Side-chain substitutions in a minibinder against a DUF5666 domain-containing protein

The starting design is an 83-residue helical minibinder directed at a DUF5666 domain-containing protein from Bacteroidota.

Target sequence: MKPTCIAYTNTNEYNIQTCGFSIRPLKNKLYSDEKTILFVLAIFVSCSLMKADPAKKVNVTYQDGKLKVEALHKVRNASNHFIDQVVVKVNGKEMKTIRLDKQTSTASQLVEIELPDLKKGDQIEVVTRCNEFGKKNGKLIL

Starting binder: SGEEMNRRMRNMAEAHKEVTLMVLNSPRLRRRLGKDVVNELEKGLSDLQKAVAKMKDYDSRMSVMERAEKLFGILKRALAILA

Co-folded model of the target and the binder:
């Protein structure tokens, strides 16, 4: 029998993040039996953990003193699920942190950042963060 | 929201704790797993609980997720030994 992910939201049961599996009703005397413990462990391990949802890719370009950042991040609602932070590092030093309160579109977050003093050879790293969970970086060497 | 994510992370960590304690509280399973795996489970659970206690922002939520993934991996190895 394949375990079914159970999304518990509002009853006597706990929702585990890995599949909504609830173990509270199983805690009583059944937990002392080795076979029962192995069964619960097997079900638990068969479920997946809560998944991060970082951007899939972060494209970084530089033109006319502006760093252009495109974080590819498909979402259903750009107002409540979005890339909420973009950190720019130049040669390992944090130079800018941009906080955002929505996504440019359901497909991506687009940010332009004024950095007029960048020079050829500078190593740029941009770290993007999803407001729900997950980070993804992009890099550029000028 | 940050409070909703904190609640979800606490629930996830609690599920890992309960499963881990079911294993650790069985003398027979402890003997079958051996000292090294039992120590890894105890350390992994302790580390997860410490991370949850410090959880307040995005970075500390990431720390909780990382500790949960580590403990989950130990639980997978434990199952492989016991099966």
């Amino acid at each position: 029998m394949k375990p079914t992910c159970i999304a518990y939201t509002n009853t006597n049961e706990y929702n585990i993040q890995t599949c909504g599996f609830s173990i509270r009703p199983l805690k009583n005397k059944l937990y002392s039996d080795e076979k029962t413990i192995l069964f619960v462990l097997a079900i638990f391990v068969s479920c997946s953990l809560m998944k991060a949802d970082p951007a899939k890719k972060v494209n970084v370009t530089y033109q006319d003193g502006k760093l252009k950042v495109e974080a590819l991040h498909k979402v259903r609602n750009a107002s409540n699920h979005f890339i909420d932070q973009v950190v720019v590092k130049v040669n390992g030093k944090e130079m800018k942190t941009i906080r955002l309160d929505k996504q440019t579109s359901t497909a991506s977050q687009l940010v332009e950042i004024e950095l007029p003093d960048l020079k050829k050879g500078d190593q740029i790293e941009v770290v993007t963060r999803c407001n729900e969970f997950g980070k993804k970086n992009g890099k550029l060497i000028l | 929201s940050g409070e909703e994510m904190n609640r979800r992370m606490r629930n996830m960590a609690e599920a890992h704790k309960e499963v881990t304690l079911m294993v650790l509280n069985s003398p027979r399973l402890r003997r079958r797993l051996g000292k090294d795996v039992v120590n890894e489970l105890e350390k992994g659970l302790s580390d997860l609980q410490k991370a949850v206690a410090k959880m307040k922002d995005y970075d500390s939520r990431m720390s909780v997720m990382e500790r949960a993934e580590k403990l989950f991996g130990i639980l997978k190895r434990a199952l492989a030994i016991l099966a």

The binder's first and fourth helices lie along a hydrophobic target stretch from Ile37 to Met50. At one end, binder Arg32 forms a salt bridge with target Glu34; at the other, binder Tyr58 rests against target Arg129, Phe133 and Lys135. All structures and binding effects here are computed and await experimental confirmation. Each candidate is compared with the parent sequence, the best design up to that point, and substitutions always refer to the binder.

1. The first candidate changes Glu18 to Arg and Phe72 to Gln. Glu18 touches target Ile23 and pairs with Lys27, while Phe72 lies against target Phe44, Val45 and Leu49. Predicted affinity increases, and this becomes the parent sequence. Arg18 has no lasting contact, but Gln72 stays beside target Leu49 and hydrogen-bonds to the Cys47 backbone. An amide may suit this exposed backbone better than a ring, although the two substitutions are not separated.

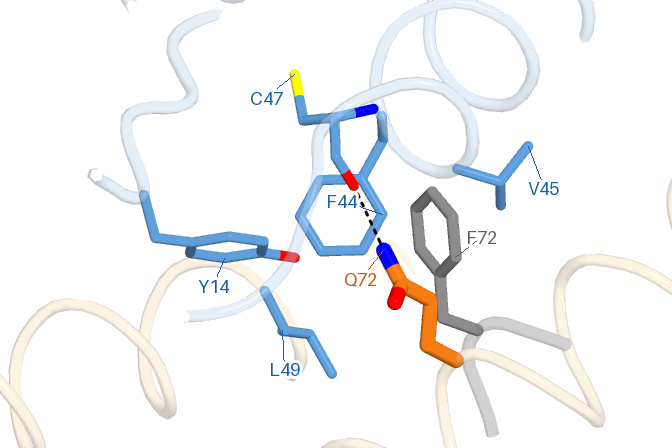
Phe72 to Gln near target Phe44, Val45, Cys47 and Leu49, with the old side chain gray, the new one orange and target residues blue. These views use one predicted model apiece and draw its polar contacts as dashes; the description keeps to bonds found in a majority of the models.

2. Arg18, which has no stable partner, changes to Ile, and Met65, which contacts target Leu49, Met50 and Phe133, changes to Tyr. The modelled interface improves, and both are carried forward. Tyr65 keeps all three neighbours and adds a hydrogen bond to the target Met50 backbone, whereas Ile18 only grazes target Leu30. The tyrosine is the likelier contributor, offering both a broad nonpolar face and a hydroxyl.

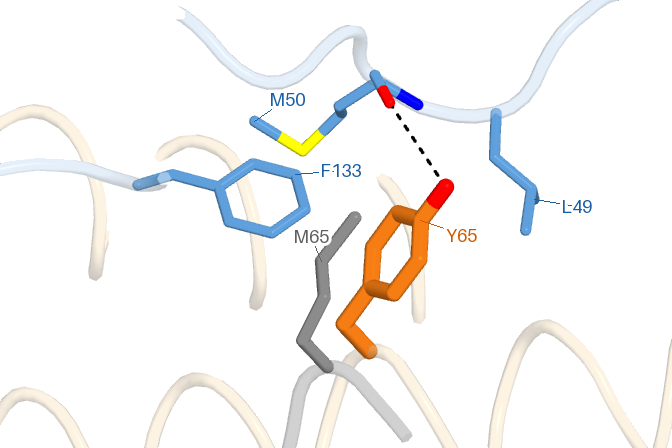
Met65 to Tyr beside target Leu49, Met50 and Phe133.

3. This candidate combines Leu29 to Glu, Met62 to Gln and Leu82 to Glu. The original residues touch target Glu34 and Ile37, Phe133, and Leu38, respectively. The combination is predicted to be severely damaging and is discarded. No reliable binding arrangement emerges, so new contacts cannot be assigned. Making three hydrophobic contact residues polar is a plausible cause, especially as one new carboxylate would sit near target Glu34.

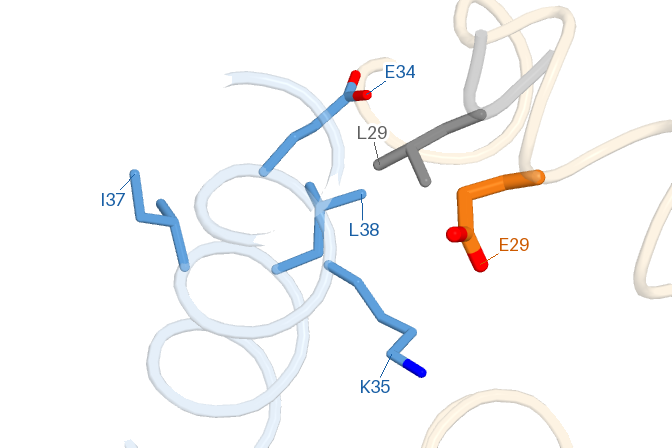
Leu29 to Glu with target Glu34, Lys35, Ile37 and Leu38.

4. Met5 changes to Phe and Arg61 to Ser. Met5 touches target Met50 and Glu132, and Arg61 hydrogen-bonds to the backbone of target Asn131 and Glu132. Predicted affinity decreases, so the parent sequence stands. Phe5 trades target Met50 for Phe133, which Ser61 only brushes, and binder Ser1 loses its hydrogen bonds. Serine is probably too short to grip this target loop as arginine does.

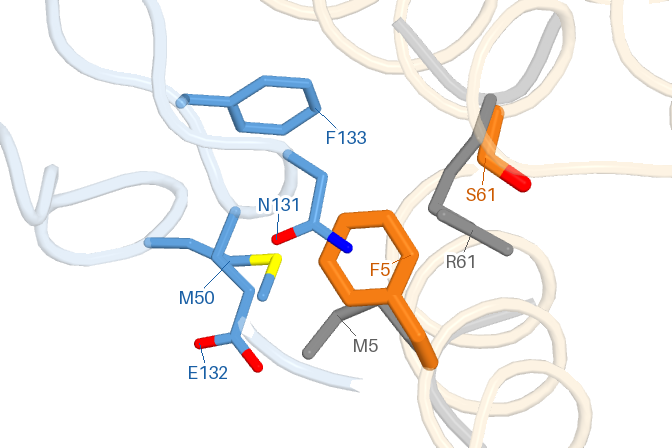
Met5 to Phe and Arg61 to Ser near target Met50, Asn131, Glu132 and Phe133, with the old binder overlaid on the new pose.

5. The substitutions are Ser1 to Glu, Glu69 to Lys and Leu79 to Ala. Ser1 makes backbone hydrogen bonds with target Asn80 and Glu132, Glu69 touches target Leu49, and Leu79 covers target Leu41 and Ala42. The modelled interface deteriorates sharply, and the candidate is dropped. Glu1 finds no steady partner and Ala79 reaches only target Leu41, while Lys69 preserves the Leu49 contact. Losing the terminal anchor and some hydrophobic coverage could both matter.

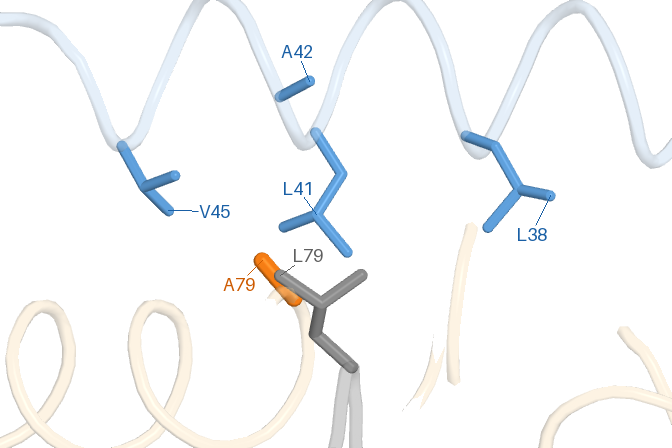
Leu79 to Ala facing target Leu38, Leu41, Ala42 and Val45.

6. Here Arg28 changes to Asn, Tyr58 to Phe and Leu79 to Val. Arg28 touches target Glu34, and Leu79 target Leu41 and Ala42. Tyr58 contacts target Arg129, Glu132, Phe133 and Lys135 and hydrogen-bonds to the Gly134 backbone. Predicted affinity falls steeply, and the parent sequence is retained. Asn28 and Val79 keep the old neighbours, with Val79 adding target Val45, but Phe58 holds only Arg129 and Phe133. The missing hydroxyl, which may fix the ring in place, is a reasonable suspect.

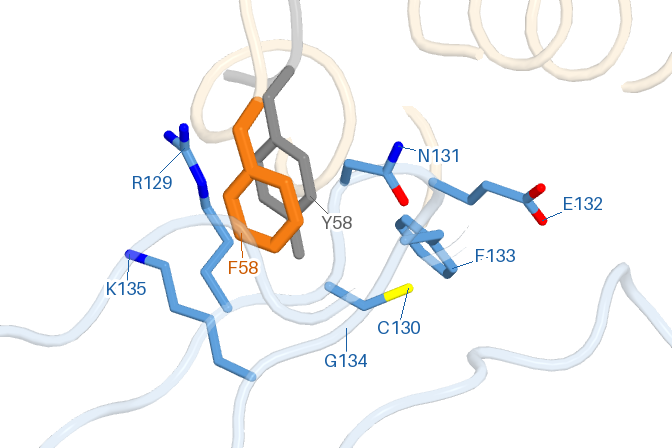
Tyr58 to Phe against the target segment from Arg129 to Lys135.

7. Arg28, beside target Glu34, changes to Lys, and Tyr58, spanning target Arg129 to Lys135, changes to Gln. The pair is predicted to be damaging and is not kept. Lys28 still touches target Glu34, whereas Gln58 contacts only Asn131, hydrogen-bonding to its backbone. Binder Asp59 gains salt bridges to target Arg99 and Arg129, but these apparently cannot replace the broad contact of the tyrosine.

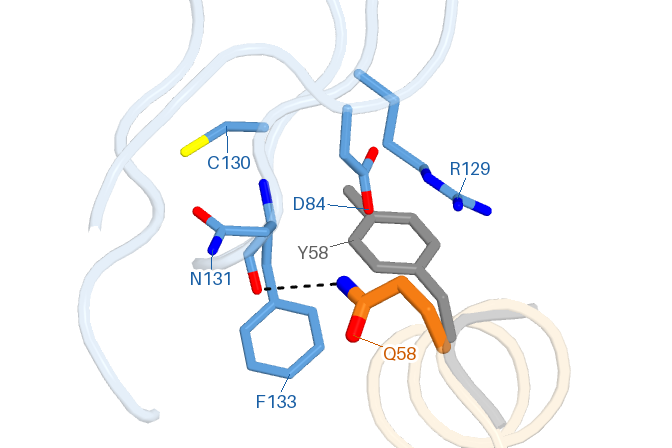
Tyr58 to Gln near target Asp84, Arg129, Asn131 and Phe133, with the old binder overlaid on the new pose.

8. Ala15 changes to Asp and Ile18 to Met. Ala15 touches target Ala7 and Phe44, and Ile18 lightly meets target Leu30. A large decrease in predicted affinity rules this candidate out. Asp15 contacts target Ile23 and forms a salt bridge with Arg24, and Met18 reaches target Ile23 and Lys27. However, position 15 loses target Phe44 and binder Ser1 loses its hydrogen bonds. A carboxylate may be unsuitable beside that aromatic surface, even with a charged partner available.

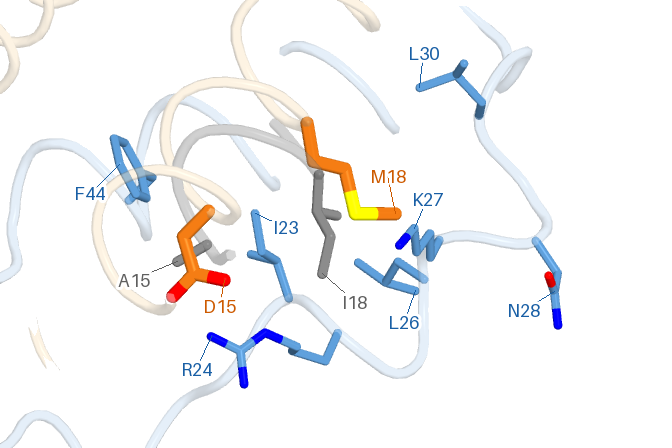
Ile18 to Met and Ala15 to Asp with target Ile23, Arg24, Lys27, Leu30 and Phe44.

9. This candidate carries Asn11 to Gln, Tyr58 to Leu and Met62 to Leu. Asn11 grazes target Ile6, Tyr58 engages the target segment around Gly134, and Met62 touches target Phe133. The modelled interface deteriorates markedly, leaving the parent sequence unchanged. The binder shifts: Gln11 skims target Ile16, Leu58 moves to Asp84 and Asn131, and Leu62 meets Arg129 and Phe133. Lacking both ring and hydroxyl, leucine probably cannot hold the tyrosine's site.

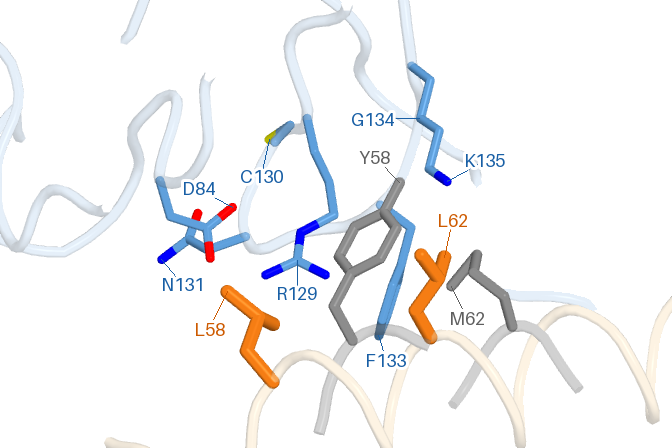
Tyr58 to Leu and Met62 to Leu near target Asp84, Arg129, Asn131, Phe133 and Lys135.

10. Arg8 changes to Asn, Arg61 to Pro and Leu82 to Tyr. In the parent sequence these touch target Met50, the Asn131 and Glu132 backbone, and Leu38, respectively. The set is predicted to be highly damaging and is rejected. The binder cannot be placed with confidence, so any explanation is tentative. Proline would remove the arginine's hydrogen bonds and could distort the fourth helix.

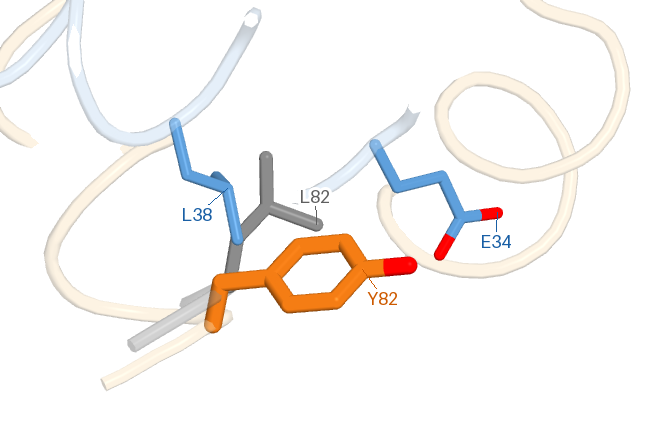
Leu82 to Tyr near target Glu34 and Leu38, with the variant overlaid on the earlier design's pose.

11. Arg8, against target Met50, changes to Met, and Glu69, against target Leu49, changes to Gln. Predicted affinity decreases, and neither is adopted. Both new residues keep the same neighbours, although binder Met12 loses target Met50 and Ser1 loses its hydrogen bond to target Asn80. The contacts at the substituted positions do not explain the result.

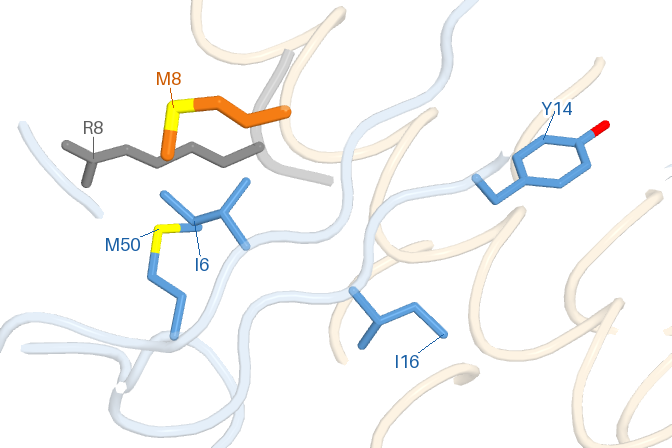
Arg8 to Met among target Ile6, Tyr14, Ile16 and Met50.

12. The substitutions are Arg7 to Gly, Glu66 to Lys and Glu69 to Lys. Only Glu69 has a stable contact, with target Leu49. Together they are predicted to be advantageous, giving a new parent sequence. Gly7 and Lys66 make no lasting contacts, and Lys69 still touches target Leu49. Elsewhere, binder Met9 gains target Phe133 and Arg28 forms a salt bridge with target Glu34, so the benefit may be indirect. Lys69 also appears in candidate 5, suggesting that the other substitutions caused that decline.

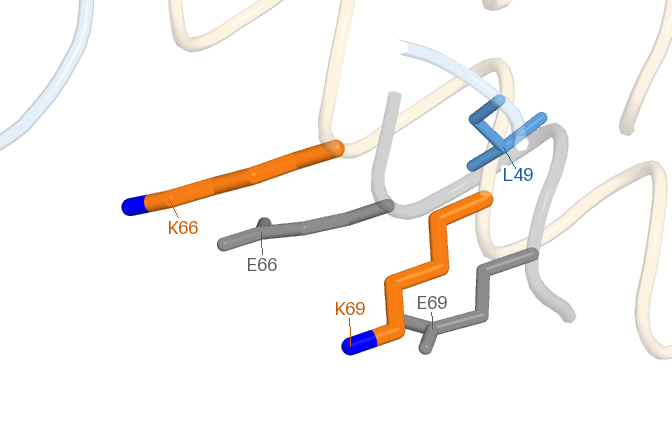
Glu69 to Lys and Glu66 to Lys, with target Leu49.

13. Met5 changes to Trp, Arg8 to Lys and Glu14 to Asp. Met5 now touches target Glu132 and Phe133, Arg8 touches target Met50, and Glu14 has no steady partner. Predicted affinity drops substantially, and the parent sequence is kept. Trp5 exchanges target Phe133 for Met50, Lys8 retains Met50, and Asp14 remains free. Binder Ser1 and Tyr58 both lose interactions with target Glu132, perhaps because the rigid indole fits this loop less well than flexible methionine.

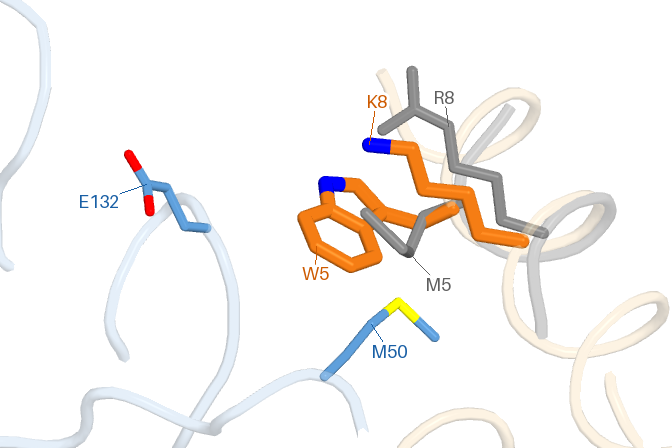
Met5 to Trp and Arg8 to Lys near target Met50 and Glu132, with the old binder overlaid on the new pose.

14. Val19 changes to Leu and Gln72 to Phe. Val19 touches target Phe44, while Gln72 contacts target Leu49 and hydrogen-bonds to the Cys47 backbone. The modelled interface deteriorates greatly, and the pair is set aside. Leu19 adds target Val40 and Leu41, and Phe72 meets Phe44 and Val45 but gives up the hydrogen bond. This agrees with candidate 1 in favoring glutamine, though Leu19 may also crowd binder Met22, which loses target Val40.

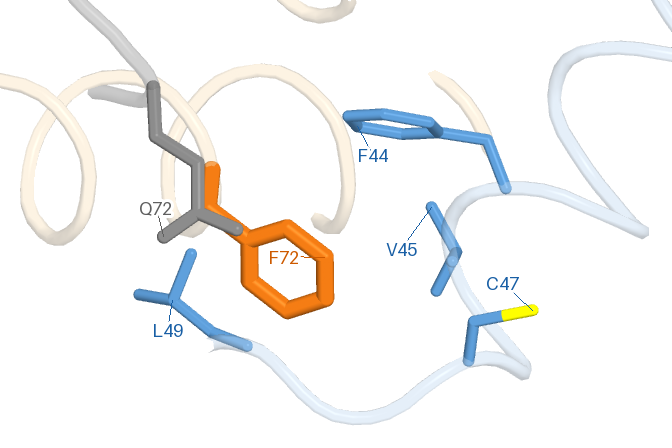
Gln72 to Phe near target Phe44, Val45, Cys47 and Leu49.

15. This candidate joins Met5 to Glu, His16 to Leu and Lys17 to Ile. Met5 contacts target Glu132 and Phe133, His16 contacts target Phe44 and Leu49, and Lys17 has no stable partner. The combination is predicted to be very damaging and is not carried forward. The binder moves, with Leu16 keeping both neighbours and Ile17 gaining none. Glu5 only grazes target Met50 and Glu132, plausibly reflecting lost hydrophobic contact and repulsion between the two glutamates.

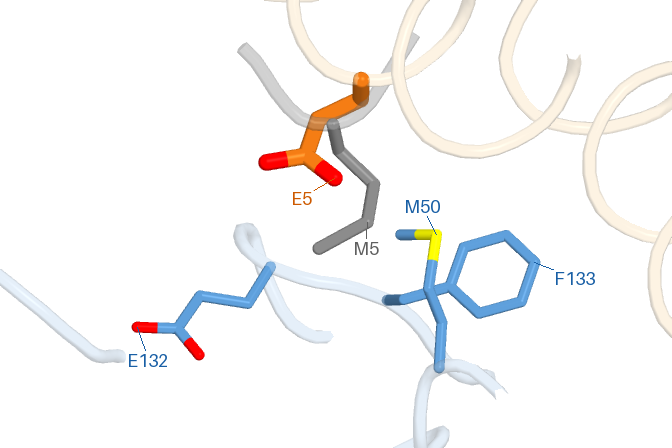
Met5 to Glu beside target Met50, Glu132 and Phe133.

16. Ser1 changes to Asn, Ala15 to Met and Val19 to Met. Ser1 hydrogen-bonds to target Asn80 and Glu132, and the other two touch target Phe44. Predicted affinity decreases strongly, so the parent sequence stays. Asn1 keeps only the bond to target Glu132. Both methionines contact target Phe44, and Met19 adds Val40, but binder Leu75 loses Phe44 and Tyr65 loses Met50. The longer side chains may push the fourth helix off its contacts.

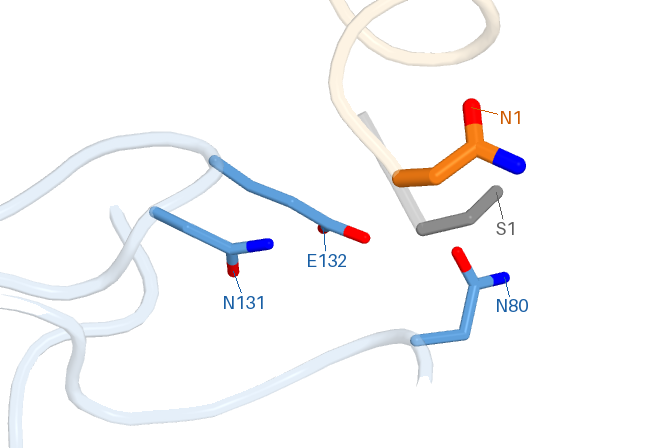
Ser1 to Asn near target Asn80, Asn131 and Glu132.

The best design is candidate 12, whose interface is modelled with confidence and whose predicted affinity is far above that of the starting design. Its accumulated substitutions are Arg7 to Gly, Glu18 to Ile, Met65 to Tyr, Glu66 to Lys, Glu69 to Lys and Phe72 to Gln.

Final binder: SGEEMNGRMRNMAEAHKIVTLMVLNSPRLRRRLGKDVVNELEKGLSDLQKAVAKMKDYDSRMSVYKRAKKLQGILKRALAILA

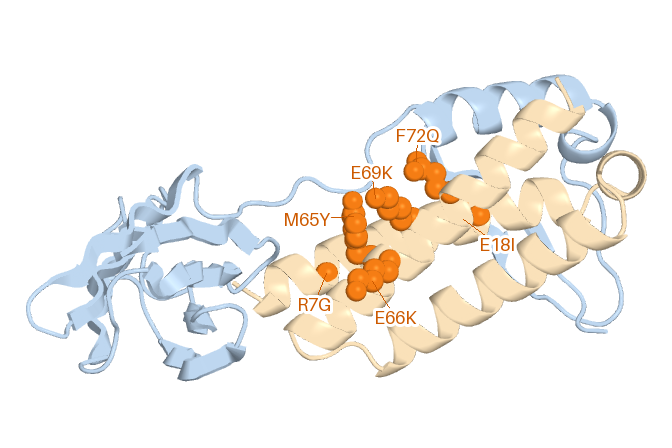
The final complex, with the target pale blue, the binder pale orange and side chains that differ from the start as orange spheres.

Because every candidate combines substitutions, preferences at single positions remain inferences. The predictions favor hydrophobic coverage of the target from Ile37 to Met50, supplied by binder Met9, Met12, Met22, Leu29, Leu75, Leu79 and Leu82, with compact Ala15 and Val19 against target Phe44. They also favor side chains that reach exposed target backbone: Tyr58 to Gly134, Arg61 to Asn131 and Glu132, and Gln72 to Cys47. Binder Tyr65 and the methionines at positions 5 and 62 surround target Phe133, Ser1 anchors the terminus at target Asn80, and Arg28 and Arg32 complement target Glu34. The models argue against replacing Tyr58 or Arg61, enlarging positions 15 and 19, shortening Leu79, placing proline in the fourth helix, and introducing acids at hydrophobic contacts or beside target Glu34 and Glu132.